# Reading a Nanobody Interface on UPF0235 Protein A2Y83_04860

## The starting design and how it sits

The target is UPF0235 protein A2Y83_04860, a bacterial protein. The binder is a nanobody, a single antibody domain that reaches its target mainly through three loops, CDR1, CDR2 and CDR3.

Target sequence: MIISIKVIPRAKKNEVIKIDEFHYRARIVAAPVDGKANNALIKFLSEYFGVGKSKISIIKGDRGREKVVELDGVTRI

Starting binder sequence: QVQLQESGGGLEQPGGSLRLSCATSGVIDFLLAKGWYRQAPGKQRELVATFRYRRRPKYADFVEGRFTISRDNAKNTVYLQMNGLRPEDTAVYYCHALDFRLETFRIEEYWGQGTQVTVSS

Modelled complex:
């Protein structure tokens, strides 16, 4: 499954909102420090989708707020 | 306007081969995935094989090494080489693409019209 995520850092709480089949918004408590924000995003997506962190890859936008993420083994129904 | 156009379907015998082609016209901004799905009568559409950005091609388990996806970037064309065909491979085969629009950060999904593959029992 491939999705586009807009990340809002320094949020009051972690939150993922589904906009549509391909588009999500993620509020992340972590500061936008390289690696930490991305690790926090992956952890929260793992919890949200119910898949292991190793199945989640940021394939584009690693340093930006507009990210493309692949979730291996997640089937869109 | 992006359009996907399949060709190469037809009737084949068990153990036979077909090569499907999918030409892309229009402007692709950033290709995330391009490949093949199929749908048999009364069944859900399912992945067959796809190229993915910065990943090895993905094949469905039922392919069992019989199909190979390839591409010709100069022709904007993706191919599916289908060998060892079986009656259960009978389906409409659809070309599929995901394009990431860099100006809007939106994913756009495209489907072809489909090409029929029939394998006699």
């Amino acid at each position: 499954m491939i999705i586009s995520i807009k990340v809002i850092p320094r949020a009051k709480k972690n939150e993922v909102i589904k906009i549509d089949e391909f588009h999500y918004r993620a509020r992340i408590v972590a500061a936008p420090v390289d690696g930490k924000a991305n690790n926090a995003l992956i952890k929260f997506l793992s919890e949200y989708f119910g898949v292991g962190k190793s199945k989640i890859s940021i394939i584009k936008g690693d340093r930006g707020r507009e990210k493309v993420v692949e979730l291996d083994g997640v089937t869109r129904i | 306007q992006v359009q996907l156009q399949e060709s190469g379907g037809g009737l084949e015998q068990p153990g036979g081969s077909l090569r499907l082609s999918c030409a892309t016209s229009g402007v692709i901004d950033f290709l995330l995935a391009k490949g093949w799905y199929r749908q048999a009568p009364g069944k859900q559409r399912e992945l067959v094989a796809t190229f993915r950005y910065r990943r090895r091609p993905k094949y469905a388990d039922f392919v069992e090494g019989r199909f190979t996806i390839s591409r010709d970037n100069a022709k904007n064309t993706v191919y599916l080489q289908m060998n060892g065909l079986r009656p259960e491979d009978t389906a409409v085969y659809y070309c599929h693409a995901l394009d990431f629009r860099l100006e809007t950060f939106r994913i756009e999904e495209y489907w072809g019209q489909g090409t029929q593959v029939t394998v006699s029992s």

Residues are numbered sequentially along each chain, not by an antibody scheme. Every structure and every binding outcome here is computed from modelled complexes of target and binder; nothing is measured.

The binder covers a strand-rich face of the target. In the middle, binder residues L32 (CDR1), L98 and I107 (both CDR3) lie against a greasy patch that includes target I2, F22 and V68. I107 also touches target I3 and S4, and its backbone hydrogen-bonds to H23. Nearby, binder F30 and F100 rest on target K60, with F100 also reaching V68, while binder Y53 covers target I59.

Charge frames this centre. In CDR2, binder R52 and R55 form salt bridges with target E70, R55 hydrogen-bonds to S57, and K58 pairs with D72. In CDR3, R106 pairs with target D20 and lies on H23, and F105 sits on E66 while its backbone hydrogen-bonds to S4. One oddity is binder E109: it touches target F22 but sits close to E21, an acid beside an acid.

Each mutant below is compared with the parent, the best design so far. At first, that is the starting design.

## The greasy centre and its rim

The L32F/Y53F/I107L variant of this binder is predicted to be far weaker than the parent, which stays in place. In the parent, L32 touches target I2 and V68, Y53 covers I59, and I107 fills out the central patch. The mutant's model offers no trustworthy placement, so new contacts can't be read. All three substitutions keep greasy character, which suggests that shape matters here as well as polarity, though no single change can be blamed.

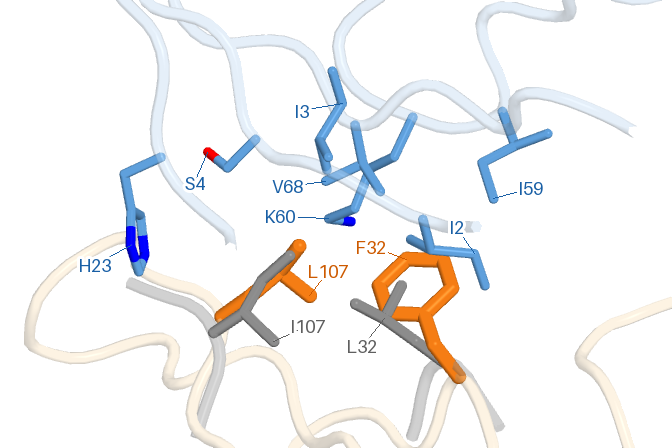
Close-up of I107L and L32F near target I2, V68 and H23, with the old side chain gray, the new one orange and the target's residues blue. Dashes in these pictures mark polar contacts in a single prediction; the text counts only contacts that most of the models share.

Honestly, the Y53V/L102Y/E109K mutant looks like a step backward in the predictions, and the parent is kept. V53 still covers target I59. Y102 now rests on K60, which L102 only grazed, and K109 turns the awkward meeting with E21 into a salt bridge while still touching F22. Binder R52 and R55 also gain salt bridges to D72. On paper this is a richer interface, so the contacts don't explain the loss.

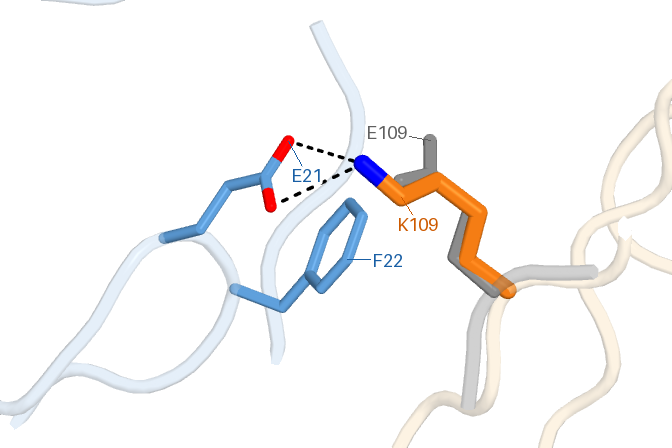
Close-up of E109K beside target E21 and F22.

Against the parent, F100Y/R101K/F105H is predicted to leave a better binder, and it becomes the new parent. The contacts hardly move: Y100 stays on target K60 and V68, and H105 stays on E66 and keeps its backbone hydrogen bond to S4. Position 101 has no lasting target contact before or after. Both phenylalanines give way to more polar rings beside charged target residues, which may suit them better, but the three substitutions arrive together and can't be ranked.

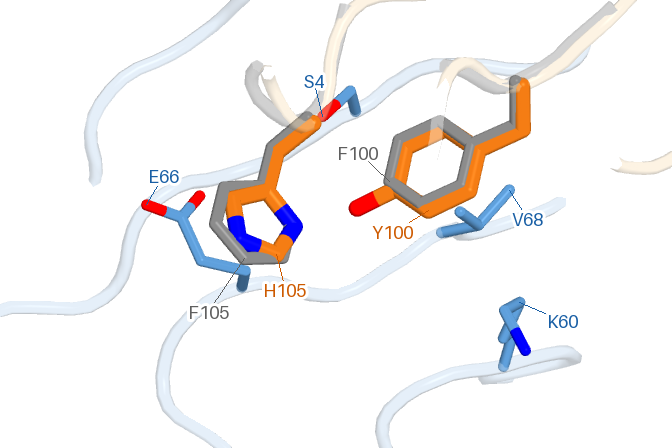
Close-up of F100Y and F105H beside target K60, V68, E66 and S4.

The R55N/I107F mutant is one to drop: it is predicted to bind the target far worse. The parent's R55 hydrogen-bonds to target S57 and pairs with E70, while I107 covers I2, I3, S4 and F22. No reliable pose emerges for the mutant. Asparagine carries no charge to offer E70, a likely cost, but the larger ring at 107 changes at the same time.

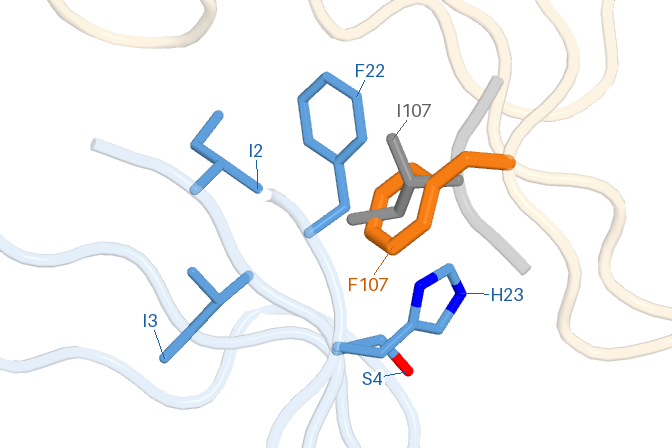
Close-up of I107F among target I2, I3, S4, F22 and H23.

## The CDR3 arch and its flanks

The Y100P/R106W variant of this binder is predicted to be much weaker than the parent, so the parent stands. Y100 had been resting on target K60 and V68, and R106 had been pairing with D20 and lying on H23. The modelled complex is too uncertain to show what replaces them. Tryptophan can't supply the positive charge that D20 meets in the parent, which may be part of the problem; proline's share is unknown.

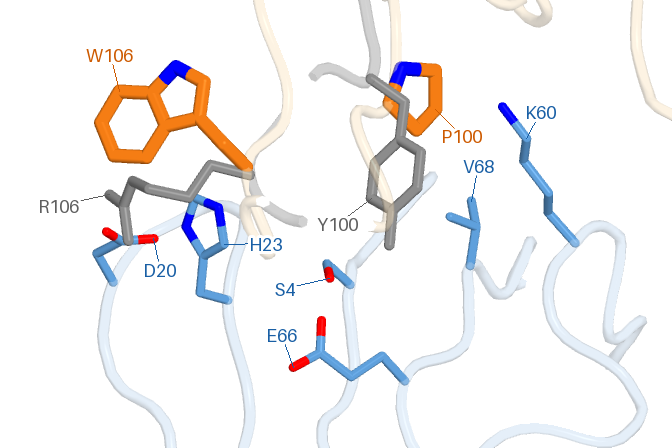
Close-up of Y100P and R106W near target K60, V68, D20 and H23.

Honestly, the A33L/E109W mutant looks like a large step backward by prediction, and it is not carried forward. A33, in CDR1, only grazes target I2; E109 touches F22 and sits near E21. Again the model can't place the binder with confidence. Both new side chains are bulkier than the old, so crowding is a reasonable suspicion, but not one the contacts can confirm.

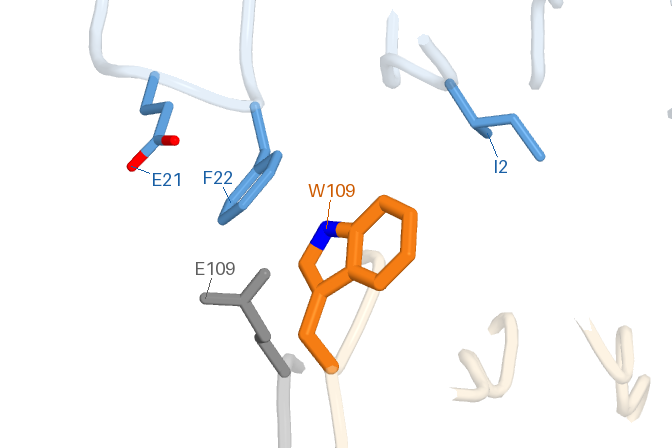
Close-up of E109W near target I2, E21 and F22.

Against the parent, F30R/K58N/E109V is predicted to leave the binder about unchanged, so the parent remains. The interface itself does change. R30 now sits near target K60, two positive charges together, and N58 loses the salt bridge to D72. V109 keeps F22 without an acid beside E21. The whole pose shifts: binder Y37 and R45 pick up target I77, while L32 loses V68, Y53 loses I59, and H105 loses its backbone bond to S4. Gains and losses may roughly cancel.

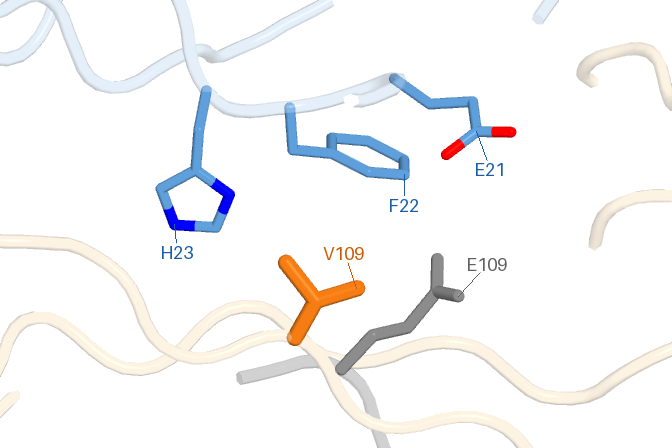
Close-up of E109V near target E21, F22 and H23.

The K58R/L98F mutant is another to set aside: it is predicted to bind the target worse, and the parent is retained. Yet R58 keeps the salt bridge to target D72, and F98 still touches I2 and F22. Even the close approach of E109 to E21 disappears. The contact list doesn't account for the result; the larger ring at 98 may simply fit less well.

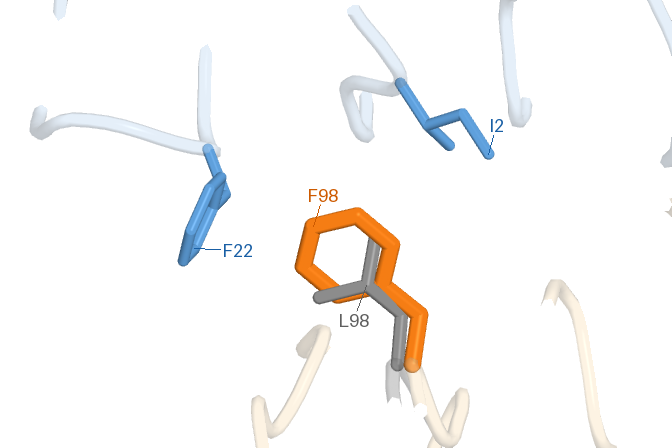
Close-up of L98F against target I2 and F22.

The L32F/Y100W/R106F variant of this binder is predicted to be far weaker than the parent, which holds its place. The parent uses L32 on target I2 and V68, Y100 on K60 and V68, and R106 on D20 and H23. The mutant has no dependable pose to compare. Phenylalanine at 106 removes the charge that pairs with D20, a plausible loss, but two other contact positions change with it.

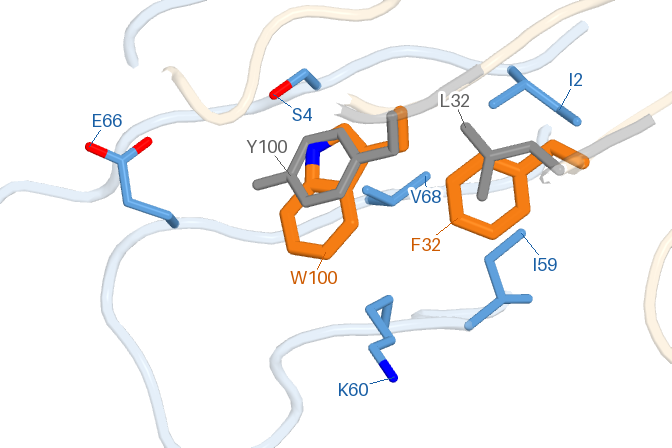
Close-up of L32F and Y100W near target I2, K60, E66 and V68.

## The acidic edge under CDR2

Honestly, the R55K/E103R mutant looks like an improvement in the predictions, and it becomes the new parent. K55 keeps the hydrogen bond to target S57 and the salt bridge to E70, and now also lies along E70. Binder R52 adds a salt bridge to D72, while K58 is left only grazing D72 and G73. Position 103 has no lasting target contact in either version. Keeping a positive charge at 55 suits this acidic edge, though E103R may contribute in ways the contacts don't show.

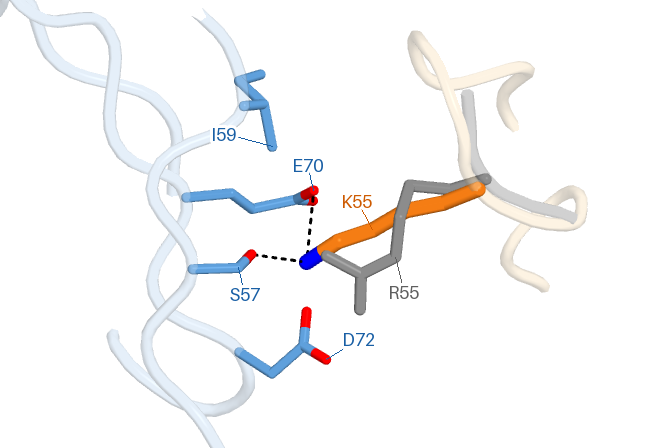
Close-up of R55K near target S57, I59, E70 and D72.

Against the parent, R54S/L98V/H105Y is predicted to leave a far poorer binder, and it is not adopted. Y105 keeps both of H105's contacts, on target E66 and, through the backbone, S4. R54 only grazed I59, and S54 loses even that. The clearest change is at 98, where valine no longer holds I2 or F22, probably because it is smaller than leucine. R52 also loses its salt bridge to D72, so the drop has more than one possible source.

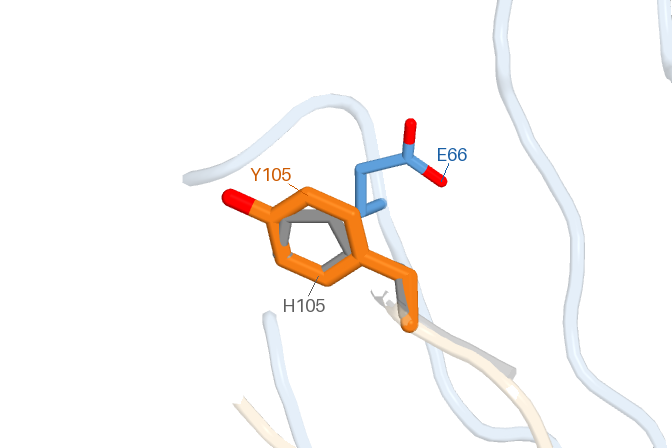
Close-up of H105Y beside target E66.

The L32M/K58I mutant is a drop as well: it is predicted to bind worse, and the parent stays. M32 still touches target I2 and V68. I58 loses the light touch that K58 had on D72 and G73. Swapping a positive side chain for a greasy one near an acid is an unpromising trade, and may explain part of the loss, but methionine's effect isn't separated from it.

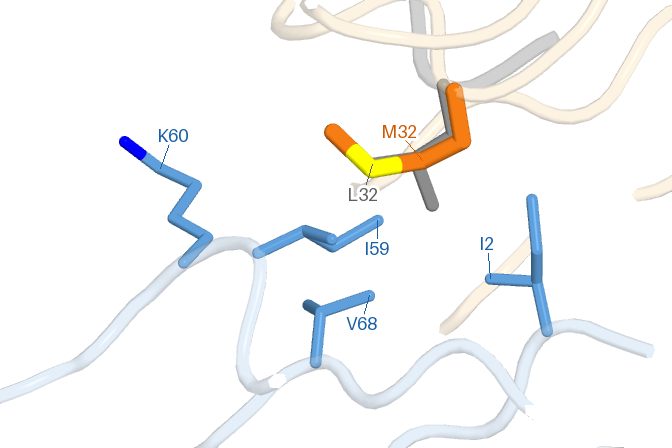
Close-up of L32M near target I2, I59, K60 and V68.

## Charge and bulk across the interface

The Y100D/I107L variant of this binder is predicted to be much weaker than the parent, which is kept. Here the model does show contacts. D100 forms a salt bridge with target K60, and L107 keeps every contact that I107 made, including the backbone bond to H23. But L32 loses I2, and H105 loses its backbone bond to S4. One new salt bridge apparently doesn't make up for the aromatic surface that Y100 laid on K60 and V68.

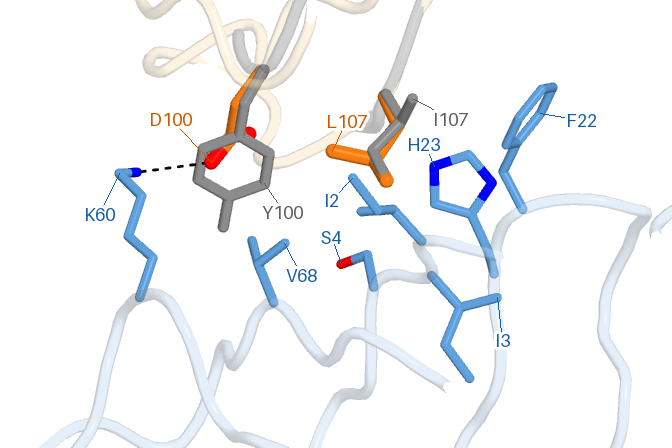
Close-up of I107L and Y100D near target I2, F22, H23, K60 and V68.

Honestly, the R52Y/R54E/E109Y mutant looks like a large step backward in the predictions, and the parent is unchanged. New contacts abound: Y52 touches target I2 and hydrogen-bonds to the backbone of M1, Y109 hydrogen-bonds to D20 and lies on D20, F22 and H23, and binder R45 and L47 reach I77 and T75. But the pose shifts, and R52's salt bridges to E70 and D72 are gone. K55 also loses S57 and its packing against E70, and H105 loses S4. Giving up positive charge at this acidic edge is a likely cost.

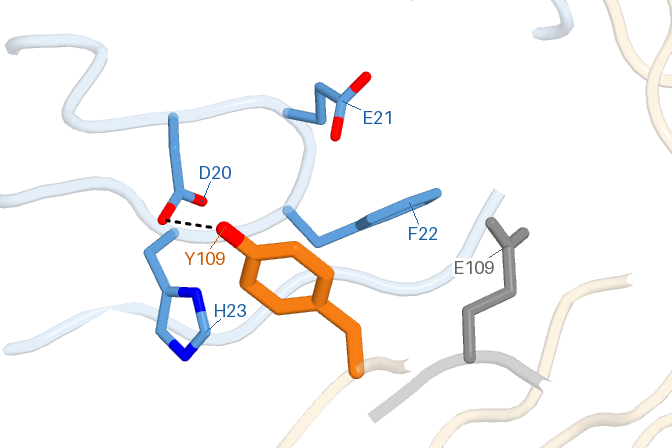
Close-up of E109Y near target D20, E21, F22 and H23.

Against the parent, F30I/R52D/R106Y is predicted to leave a poorer binder, so nothing is carried forward. I30 still rests on target K60, and Y106 still lies on H23 but no longer pairs with D20. D52 makes no lasting contact, and K55 loses all its contacts with S57 and E70. An acid at 52 would be expected to repel the target's own acids, though the other two substitutions may also weigh in.

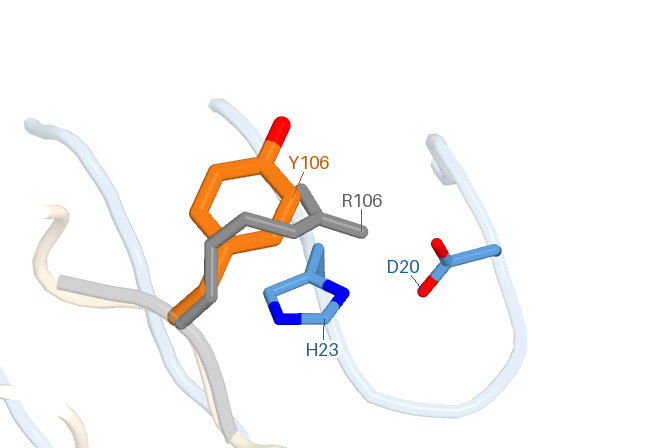
Close-up of R106Y near target D20 and H23.

The K55I/E109I mutant is one more to leave behind: it is predicted to bind the target far worse. I55 only brushes target I59 and E70, giving up the hydrogen bond to S57 and the salt bridge to E70. R52 now lies along E70, but Y53 loses I59. I109 keeps F22 and removes the acid near E21. Isoleucine has no charge to answer E70, which probably hurts.

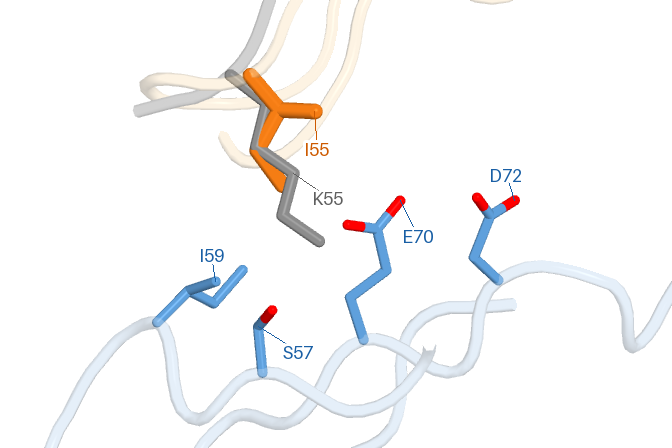
Close-up of K55I near target S57, I59, E70 and D72.

## The core residues and the charged rim together

The L32S/Y100L/I107L variant of this binder is predicted to be far weaker than the parent, which remains. All three positions touch the central patch in the parent: L32 on target I2 and V68, Y100 on K60 and V68, I107 on I2, I3, S4 and F22. No pose for the mutant can be trusted. Serine is small and polar, a doubtful match for greasy neighbours, but it doesn't change alone.

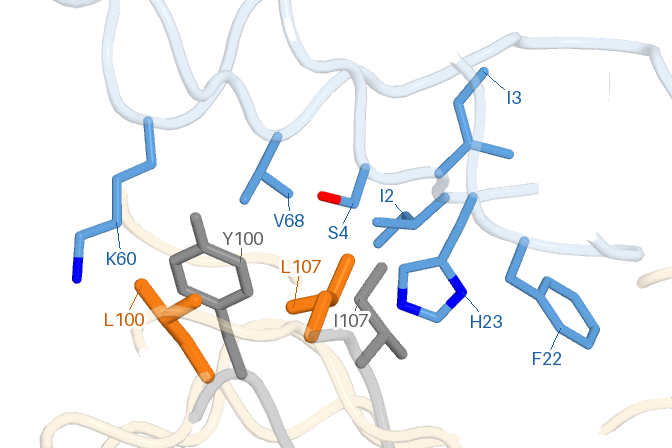
Close-up of I107L and Y100L near target I2, I3, F22, K60 and V68.

Honestly, the F30R/K55N/L98F mutant looks like a large step backward by prediction, and the parent is kept. F30 had rested on target K60, K55 had held S57 and E70, and L98 had covered I2 and F22. What the mutant does instead is unclear, since its pose isn't reliable. Losing the positive charge opposite E70 is a fair suspect among the three.

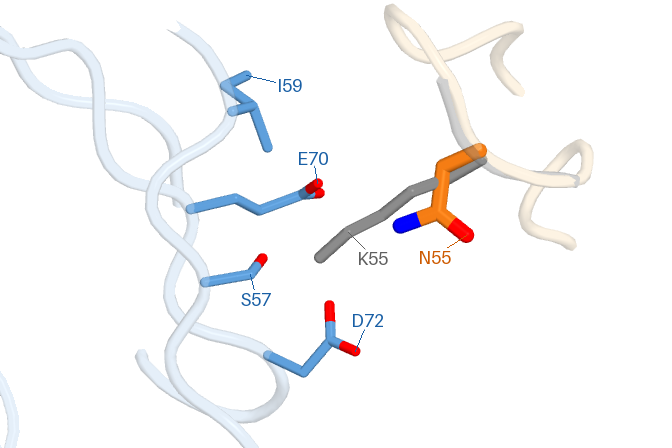
Close-up of K55N near target S57, I59, E70 and D72, with the variant laid onto the earlier design's pose.

Against the parent, F30L/R106Q/E109Q is predicted to leave a much poorer binder, and the parent is retained. L30 only skims target K60. Q106 trades D20 and H23 for a hydrogen bond to E66, and Q109 keeps F22. Elsewhere, binder R45 and L47 gain I77 and T75, while L32 loses V68, Y53 loses I59, and H105 loses S4. Neutral glutamine can't form the salt bridge with D20, a likely part of the cost.

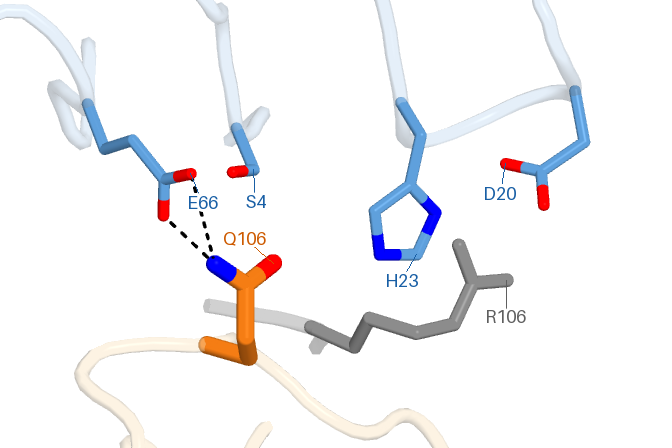
Close-up of R106Q near target S4, D20, H23 and E66.

The best design overall is therefore the R55K/E103R mutant, which also carries F100Y, R101K and F105H. It is predicted to be a far better binder than the starting design, with moderate confidence in its modelled interface.

Final binder sequence: QVQLQESGGGLEQPGGSLRLSCATSGVIDFLLAKGWYRQAPGKQRELVATFRYRKRPKYADFVEGRFTISRDNAKNTVYLQMNGLRPEDTAVYYCHALDYKLRTHRIEEYWGQGTQVTVSS

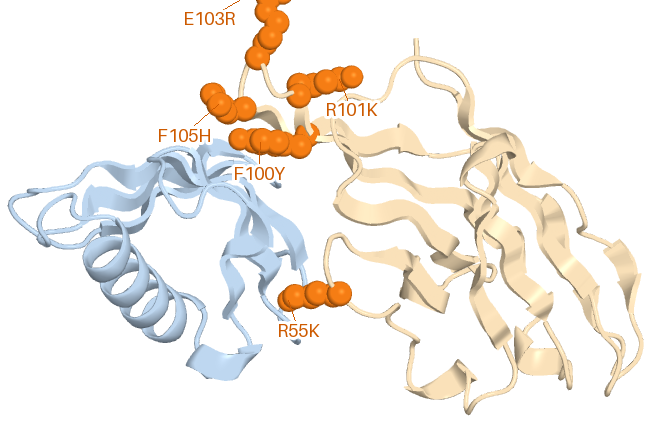
The whole final complex, with the target pale blue, the binder pale orange, and the side chains that differ from the start as orange spheres.

## What this target wants from a binder

The predictions favor a greasy centre held by binder L32, L98 and I107 against target I2, F22 and V68. Changes at these positions, even to other greasy residues, appear only in mutants predicted to be weaker. They always come with other substitutions, so the safe advice is to keep these three, not to assume that each is proven essential.

Around that centre, the predictions favor positive charge facing the target's acids: R52 and K55 towards E70, and R106 towards D20. Replacing any of them with a neutral or acidic side chain coincides with a weaker prediction. At 55, lysine appears in the improved design, but E103R came with it. K58 looks less critical, since losing its salt bridge to D72 once came with no overall change.

Beside K60, tyrosine at 100 is favored. Proline, tryptophan, aspartate and leucine there all appear in much weaker mutants, so neither an aromatic ring nor an opposite charge is enough by itself. F30 is best left alone: isoleucine and leucine accompany losses, and arginine gives mixed results. Y53 is also worth keeping over I59, and histidine at 105 came in with an improvement.

Position 109 carries a caution. E109 sits near the like-charged E21 and looks easy to improve, yet none of its replacements comes with a predicted gain. More broadly, a new contact isn't automatically a better interface: several mutants gain salt bridges or hydrogen bonds and are still predicted to bind worse. Avoid trading the greasy centre or the positive rim for an attractive contact elsewhere.